A binder to this site on the DUF6484 domain-containing protein from Rhodanobacteraceae must cover two kinds of surface at once. One is a helix rich in leucine and methionine. The other is a patch of strands and loops, where nonpolar side chains sit among backbone groups and polar residues that need hydrogen-bond partners.

Target sequence: MSAKLPAAAAPPEKTDAVEDATGLMQALMRRPAQESAPERIDGVLIGVLHDIDEAGSPRVLVPGYSDSPRVARACCTLAPEQAGQQCALMFEGGDPARPLIMGLLQQPVITLQTRGSTQARQDVDTLHVRAEHAIELHCGKASLRLTSNGRVELRGTTVISHATGLNRVRGASIKLN

Starting minibinder, 73 residues in four helices: GRFEFDQLINLFRPFGDEDEERTFRALLSLLEVFLAPSGDKELMAQFRRVMRSPDASRAFYRQFKEAARRRRQ

Here is the predicted structure of the unmutated complex.
């Protein structure tokens, strides 16, 4: 499922989109009161890593068992950047107040090795790559290079640009041969 | 089990606004975890329809944030 950040400026919204959003909000607000949760948890629950507090202790959100973050112990290494990720929880002695983080749920991703200030991450349907100086893709004689000064270079022994719709080229000048 | 809407707002509230992208993803993660065990196929389908539309998900996020702000005051 693809998710997008809200824009910095709030553009005008389409009526259908607002209606769908309002419908979901109303459906969430109309949900019946939660039935009693079991007093013991003998299996795995999925929770969300909320943060790592100042003492270095991770805190988790456990839907159905608390309305605030709970301190947890972990069997895995956690970093503050991982806040918001889903995690597998077990509970010490079956006690809902004693969550134990077994690990973070993995998503299928393209694994990229990064260095320096380069950032790469994958959302559900989008790969985001950001670097301060340049991003380069190389495969033998073929390459695509983006540089911070705004230059985009595409090189190869053959370059094919094909669109089933409009294939548009714009520039202050265009040189051919 | 399911959460009442107020519990969902309370669980979301500690994320704050320090990183809008992280906050948005955290909300979607929490909603998914909140909705999946319910077995409410129609609600889950509605959730997924909103999340597939960038415009709808953006509108939902704004409405949710406003609802959360209102309940704090």
């Amino acid at each position: 499922m693809s998710a997008k950040l809200p824009a910095a400026a709030a553009p005008p919204e389409k009526t259908d989109a607002v209606e769908d959003a309002t419908g979901l909000m109303q459906a969430l607000m109309r949900r019946p009161a939660q039935e009693s949760a079991p007093e013991r948890i003998d299996g795995v629950l999925i929770g969300v890593l909320h943060d790592i507090d100042e003492a270095g202790s991770p805190r988790v959100l456990v839907p159905g068992y608390s309305d605030s973050p709970r301190v947890a112990r972990a069997c895995c290494t956690l970093a503050p950047e991982q806040a918001g990720q889903q995690c597998a929880l077990m509970f010490e002695g079956g006690d809902p107040a004693r969550p134990l983080i077994m690990g973070l749920l993995q998503q299928p991703v393209i694994t990229l090795q990064t260095r320096g200030s380069t950032q790469a991450r994958q959302d559900v349907d989008t790969l985001h790559v950001r670097a301060e100086h340049a991003i380069e893709l190389h495969c033998g004689k073929a390459s695509l290079r983006l540089t911070s000064n705004g230059r985009v270079e595409l090189r190869g022994t053959t370059v094919i640009s094909h669109a089933t719709g409009l294939n548009r080229v714009r520039g202050a000048s265009i040189k051919l041969n | 089990g399911r959460f009442e809407f107020d519990q969902l707002i309370n669980l979301f509230r500690p994320f704050g606004d320090e990183d809008e992208e992280r906050t948005f993803r955290a909300l979607l993660s929490l909603l998914e975890v909140f909705l999946a065990p319910s077995g409410d196929k129609e609600l889950m389908a509605q959730f997924r329809r909103v999340m597939r539309s960038p415009d709808a998900s953006r509108a939902f996020y704004r409405q949710f944030k406003e609802a959360a702000r209102r309940r704090r005051q």

Every structure and effect described here comes from computer prediction, and none has been confirmed by experiment. Each candidate is built from and compared with the incumbent, the best design so far. All mutations are in the binder, and residues of the target are labelled as such.

The first candidate is E4D/P37N. E4, in the N-terminal loop, rests against target A33, while P37 in helix 2 has no steady contact. This variant has higher predicted affinity than the start and becomes the incumbent. D4 keeps the same contact, N37 hydrogen-bonds to the backbone of target P63, and binder Q7 gains hydrogen bonds to target G64, S66 and D67. An amide can donate hydrogen bonds where proline cannot, which may explain the gain, though D4 could also contribute.

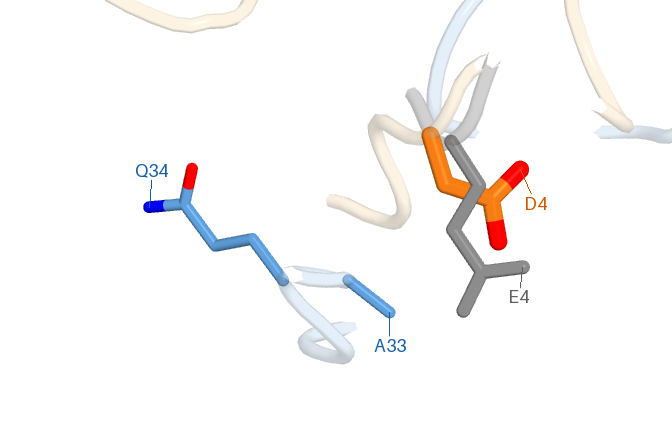
E4D beside target A33 and Q34, with the old side chain gray, the new one orange and target residues blue. These views use one predicted model apiece and draw its polar contacts as dashes; the description keeps to bonds found in a majority of the models.

Next comes V33A/F34Y/R70E. In helix 2, V33 lies against target I46, V48, P63 and Q86, and F34 against target P63; R70 in helix 4 has no steady partner. The combination is expected to improve binding greatly and is carried forward. A33 retains target I46 and P63, Y34 hydrogen-bonds to target R31 and also covers G64, and E70 stays clear. Binder N37 now reaches target L45 and the I46 backbone. Plausibly, the smaller alanine lets the helix settle closer while the tyrosine hydroxyl adds a polar anchor.

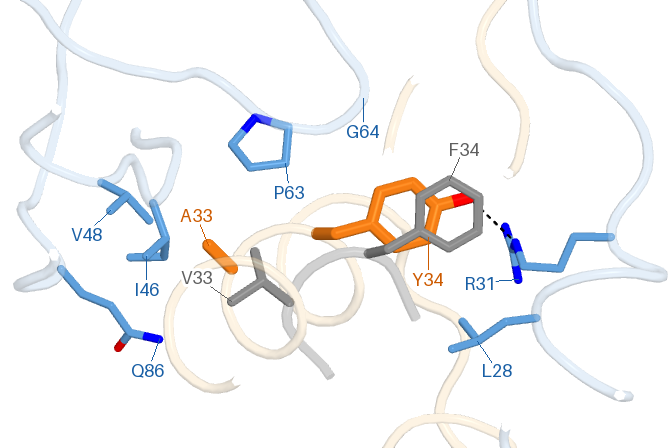
V33A and F34Y among target R31, I46, V48, P63, G64 and Q86.

G1S/Y34V/Q46E changes that tyrosine along with G1, whose backbone pairs with target S36, and Q46 in helix 3, which touches target L24 and hydrogen-bonds to the G23 backbone. The bottom line is much poorer predicted binding. S1 only grazes target Q34, V34 reaches just target P63, and E46 loses its hydrogen bond. Valine seems too short to bridge the target's helix and loop, but all three positions give something up.

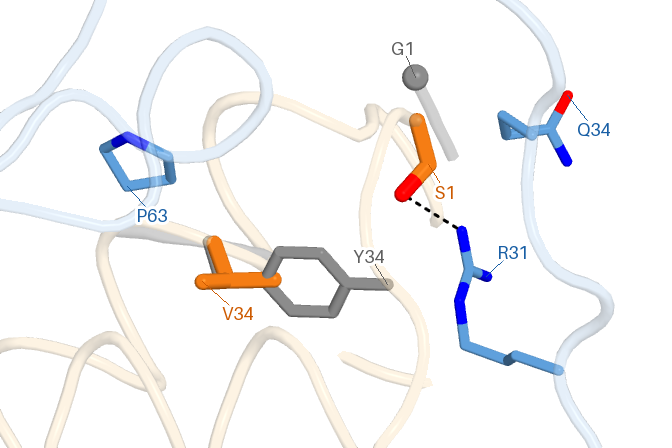
G1S and Y34V near target R31, Q34 and P63, with the old binder laid onto the new pose.

In L11E/S53N, the helix 1 leucine starts out against target P63 and D67, and the loop serine has no steady contact. Predicted affinity is lower than the incumbent's. E11 finds no lasting partner, N53 brushes target A17, and binder F15 leaves target L61. Trading nonpolar packing for a negative charge near target D67 is the likely cost.

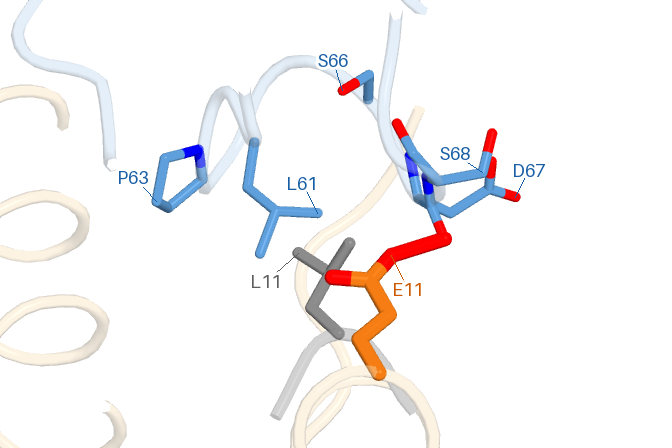
L11E facing target L61, P63, S66, D67 and S68.

E32D/S38A/Q63A trims three side chains. E32 hydrogen-bonds to target Q86, S38 skims target R31, and Q63 in helix 4 lies across target A21, T22 and M25, hydrogen-bonding to T22. These mutations are expected to improve binding, and all join the incumbent. D32 keeps the bond to target Q86, A38 remains peripheral, and A63 touches only target M25. The contacts do not explain the gain, although shorter side chains have less freedom to lose on binding.

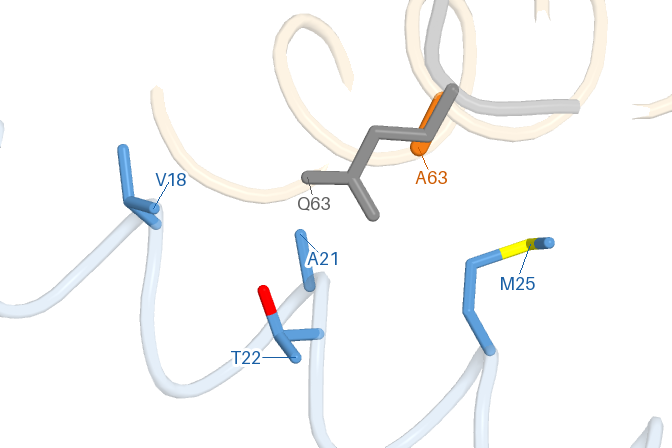
Q63A opposite target V18, A21, T22 and M25.

Q7N/A38S/D40E alters Q7, now resting on target D67, A38 at the edge of the interface, and loop residue D40, which forms a salt bridge with target R31. The predicted result is far poorer binding. Yet N7 hydrogen-bonds to target G64, S66 and D67, S38 stays marginal, and E40 preserves the bridge. Binder R2 loses target A33 and S36, so the new bonds may come at the expense of the N-terminal loop.

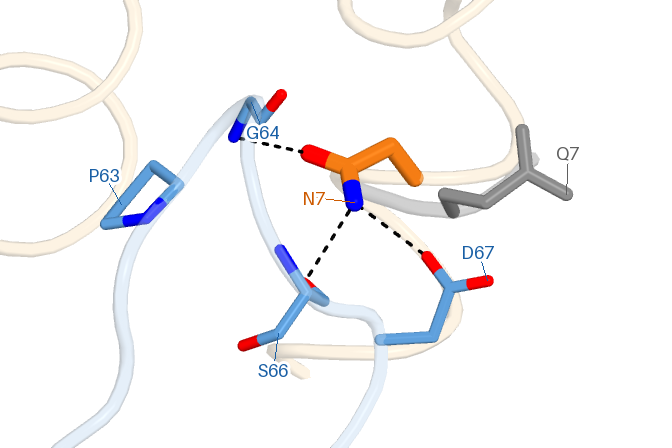
Q7N beside target P63, G64, S66 and D67.

F3L/L11G/L35V shrinks three hydrophobic residues. F3 pairs its backbone with target Q34 and covers target P63, G64 and S66; L11 now spans target L61, P63, D67 and S68; L35 grazes target L28 and R31. The variant's modelled affinity is much lower. L3 and G11 make only glancing contacts, V35 has no steady one, and binder G1 and R2 let go of target S36. Stripping the cover from both sides of the target loop around P63 probably does most of the damage.

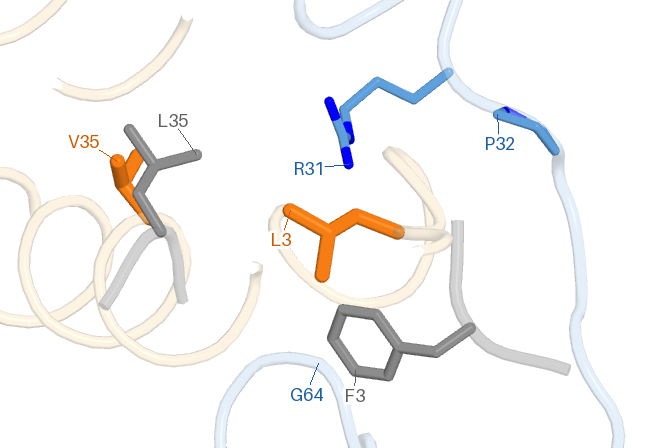
F3L and L35V near target R31, P32 and G64, with the old binder laid onto the new pose.

S29T/D32E concerns the polar part of helix 2. S29 hydrogen-bonds to the backbone of target G84 and, through its own backbone, to target Q86, which D32 also engages. The pair is expected to weaken binding. T29 presses against target V48 and Q86 but loses the G84 bond, while E32 still bonds to target Q86. Threonine's methyl group may misalign the hydroxyl, and restoring glutamate may undo part of the earlier gain.

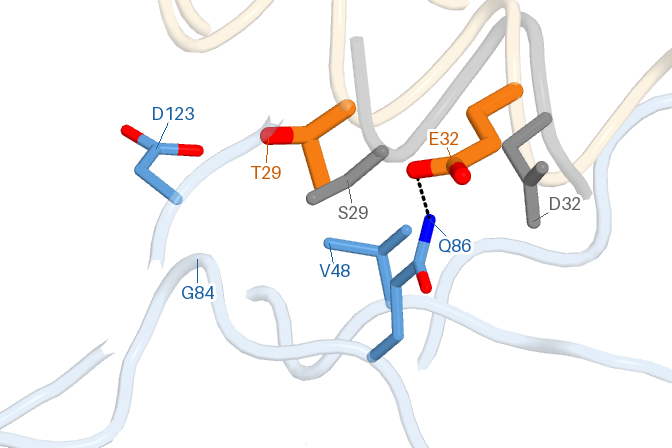
S29T and D32E with target V48, G84, Q86 and D123.

Y34F/L43K/F47L removes the hydroxyl that bonds to target R31 and changes two helix 3 residues: L43, on target A27 and R31, and F47, on target L24. The prediction comes down to much poorer binding, with a shifted pose. F34 keeps target P63 and G64 without the hydrogen bond, and both K43 and L47 lie on target L24. A lysine introduced near target R31 could repel it, just as the tyrosine's hold on that arginine disappears.

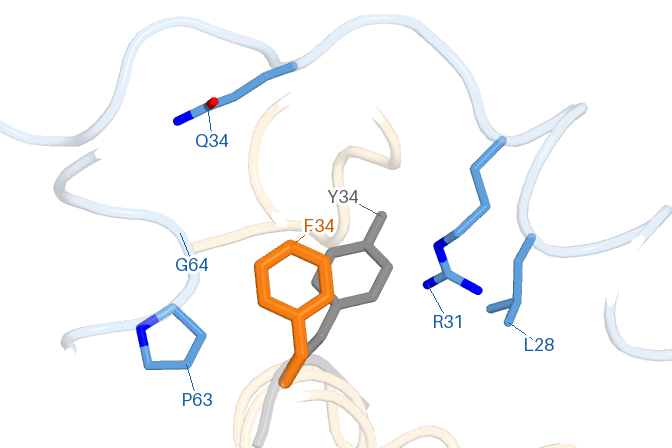
Y34F among target L28, R31, Q34, P63 and G64.

In V50I/D55N, the helix 3 valine sits on target D20 and L24, and the helix 4 aspartate only brushes target A17. This variant has far lower predicted affinity. I50 keeps the same partners, and N55 grazes target E13 and K14. The contacts offer little explanation; crowding by isoleucine and the loss of a charge are both possible.

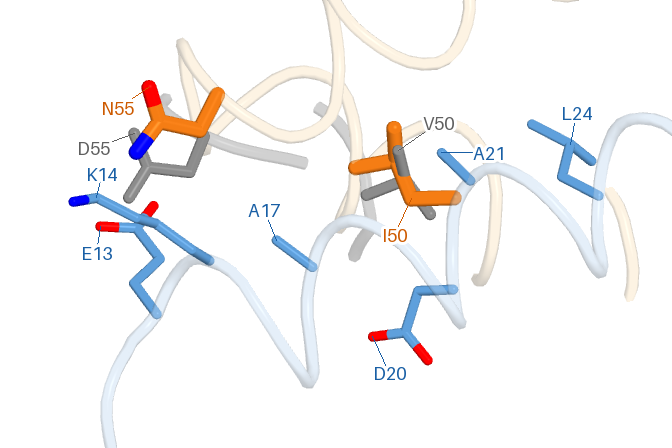
V50I and D55N along target E13, K14, A17, D20, A21 and L24.

R2N/F3A/Q46R returns to the N-terminal loop, where R2 holds target A33 and S36 and F3 links target Q34 with the P63 loop. Q46 rests on target L24. The mutations are expected to weaken binding sharply. N2 and A3 barely reach the target, R46 moves to target G23, and binder G1 loses target S36. As with F3L, the backbone pairing fails, suggesting that the phenylalanine ring holds this segment in place.

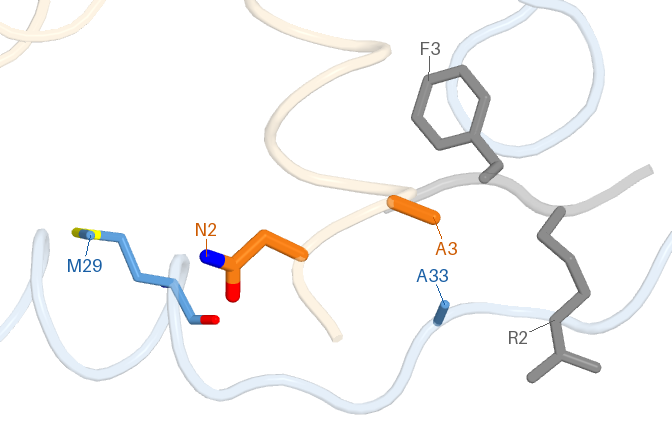
F3A and R2N near target M29 and A33, with the old binder laid onto the new pose.

F5G/R25V/L30W involves F5 in helix 1, which lies on target M25, L28 and M29, and two helix 2 residues: R25, skimming target Q107, V124 and D125, and L30, on target V48 and L61. On balance, computed binding is far poorer. G5 and V25 have no steady contacts, while W30 adds target P63. That addition probably cannot repay the lost ring on the target helix, and tryptophan may itself be too bulky.

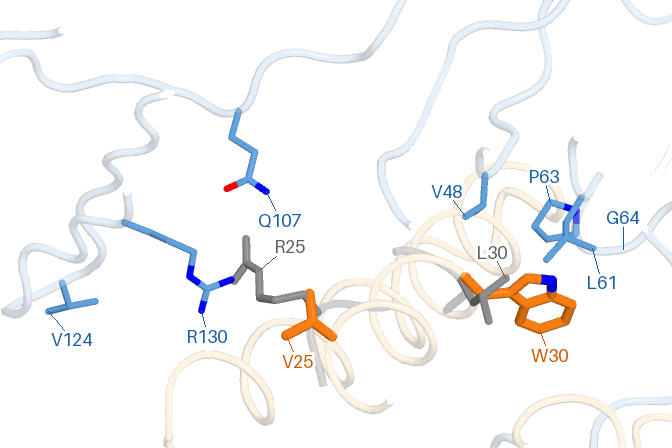
L30W and R25V with target V48, L61, P63, G64, Q107 and V124.

N37W/A38Q/D40Q replaces N37, which touches target L45 and bonds to the I46 and P63 backbone, together with peripheral A38 and the salt-bridging D40. Predicted affinity falls far below the incumbent's. W37 lies on target L45 and G64 without those bonds, Q38 hydrogen-bonds to target R31, and Q40 merely touches that arginine. Extra surface and a neutral hydrogen bond appear to be poor substitutes for backbone recognition and charge pairing.

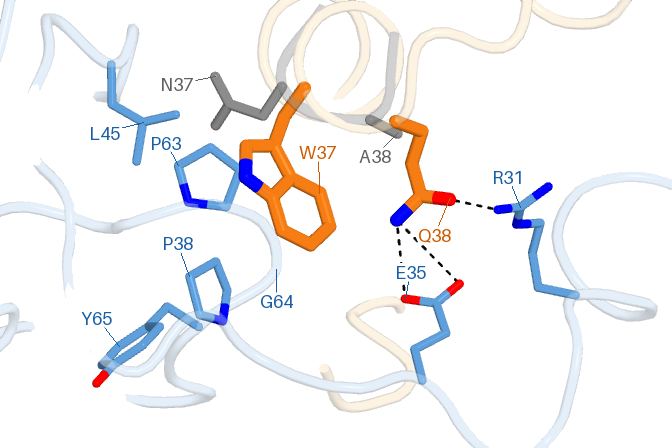
N37W and A38Q near target R31, L45, P63, G64 and Y65.

L11F/R25K/F60T changes L11 on the target loop, R25 at the rim, and F60 in helix 4, which covers target A21, L24, M25 and L28. It is expected to weaken binding greatly. F11 keeps the leucine's partners, K25 has no steady contact, and T60 only grazes the target helix. Lost hydrophobic packing at position 60 is the most visible cause, so this says little about phenylalanine at 11.

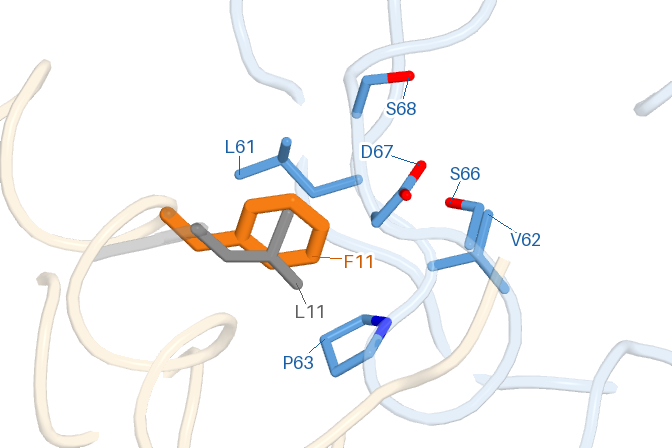
L11F against target L61, P63, S66, D67 and S68.

R2N/Y34F/E66A revisits R2, on target A33 and S36, and Y34, bonded to target R31, and adds E66 in helix 4, which has no steady contact. The bottom line is poorer predicted binding. N2 just brushes target A33, F34 touches target R31, P63 and G64 without a hydrogen bond, and A66 stays clear. With the ring still seated, the missing polar links at positions 2 and 34 are the likely cost.

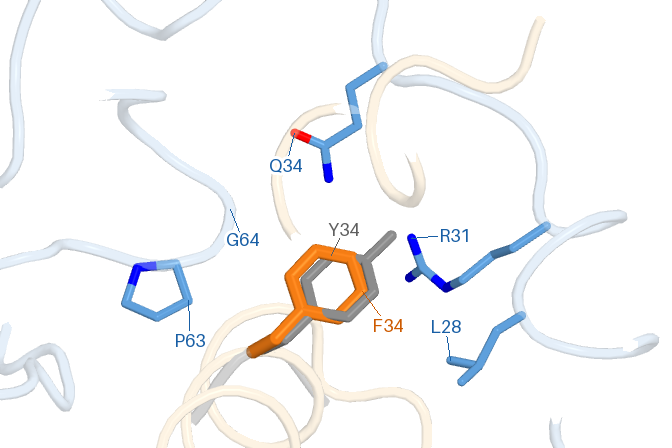
Y34F beside target L28, R31, Q34, P63 and G64.

S29N/N37F changes two residues that read the target backbone, S29 at G84 and N37 at I46 and P63. The variant's predicted affinity is lower. N29 preserves the serine's bonds, whereas F37 lies on target P63, G64 and Y65 and forms none. As with tryptophan, an aromatic ring at 37 seems unable to replace the amide.

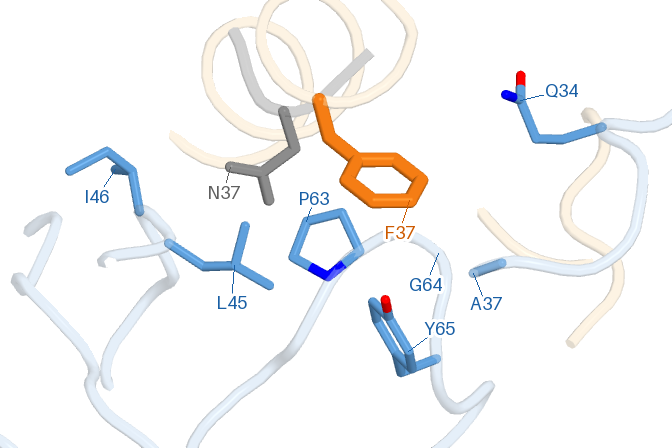
N37F near target L45, I46, P63, G64 and Y65.

F5Y/L43M/F60V acts along the target helix, where F5 covers M25, L28 and M29, L43 covers A27 and R31, and F60 covers A21, L24, M25 and L28. It is expected to weaken binding severely. M43 gains target L28, but Y5 and binder L31 lose it, and V60 retains only target A21. Like threonine, valine is probably too small to do the work of F60.

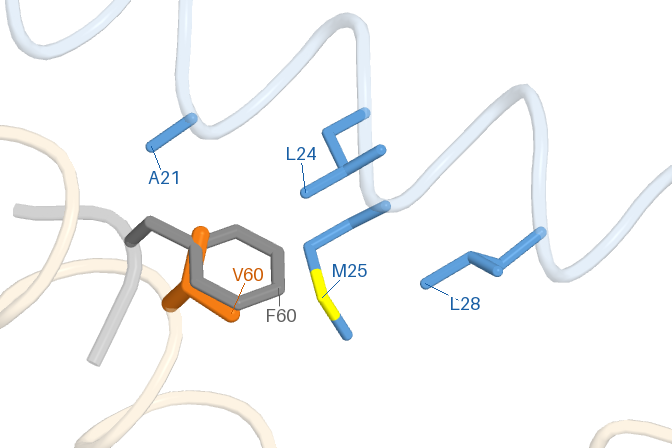
F60V opposite target A21, L24, M25 and L28.

The best design overall is the incumbent established by E32D/S38A/Q63A. It carries E4D/E32D/V33A/F34Y/P37N/S38A/Q63A/R70E, has a confidently modelled interface, and is predicted to bind far better than the start.

Final sequence: GRFDFDQLINLFRPFGDEDEERTFRALLSLLDAYLANAGDKELMAQFRRVMRSPDASRAFYRAFKEAARERRQ

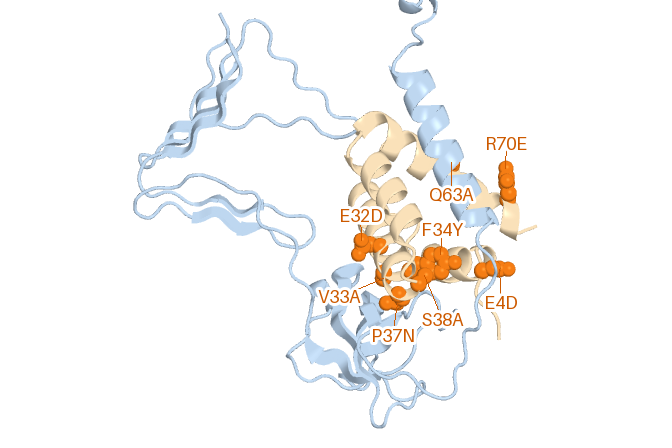
The whole final complex, with the target pale blue, the binder pale orange and the side chains that differ from the start as orange spheres.

Because mutations always come in groups, the preference at any one position is an inference. On the target helix, the predictions favor broad hydrophobic cover of L24, M25 and L28, led by binder F5 and F60 and supported by L31, L43, F47, V50 and F64. Over the target's strands and P63 loop, they favor phenylalanine at binder position 3, leucines at 11 and 30, and a small residue at 33.

The favored polar groups have specific partners: binder N37 for the backbone of target I46 and P63, S29 and D32 for target G84 and Q86, Y34 and D40 for target R31, and the G1–R2–F3 segment for target A33 to S36. The predictions argue against shrinking the aromatic anchors, placing an acid at 11 or a lysine at 43, exchanging N37 for a ring, and loosening the N-terminal loop, even when new contacts appear in return.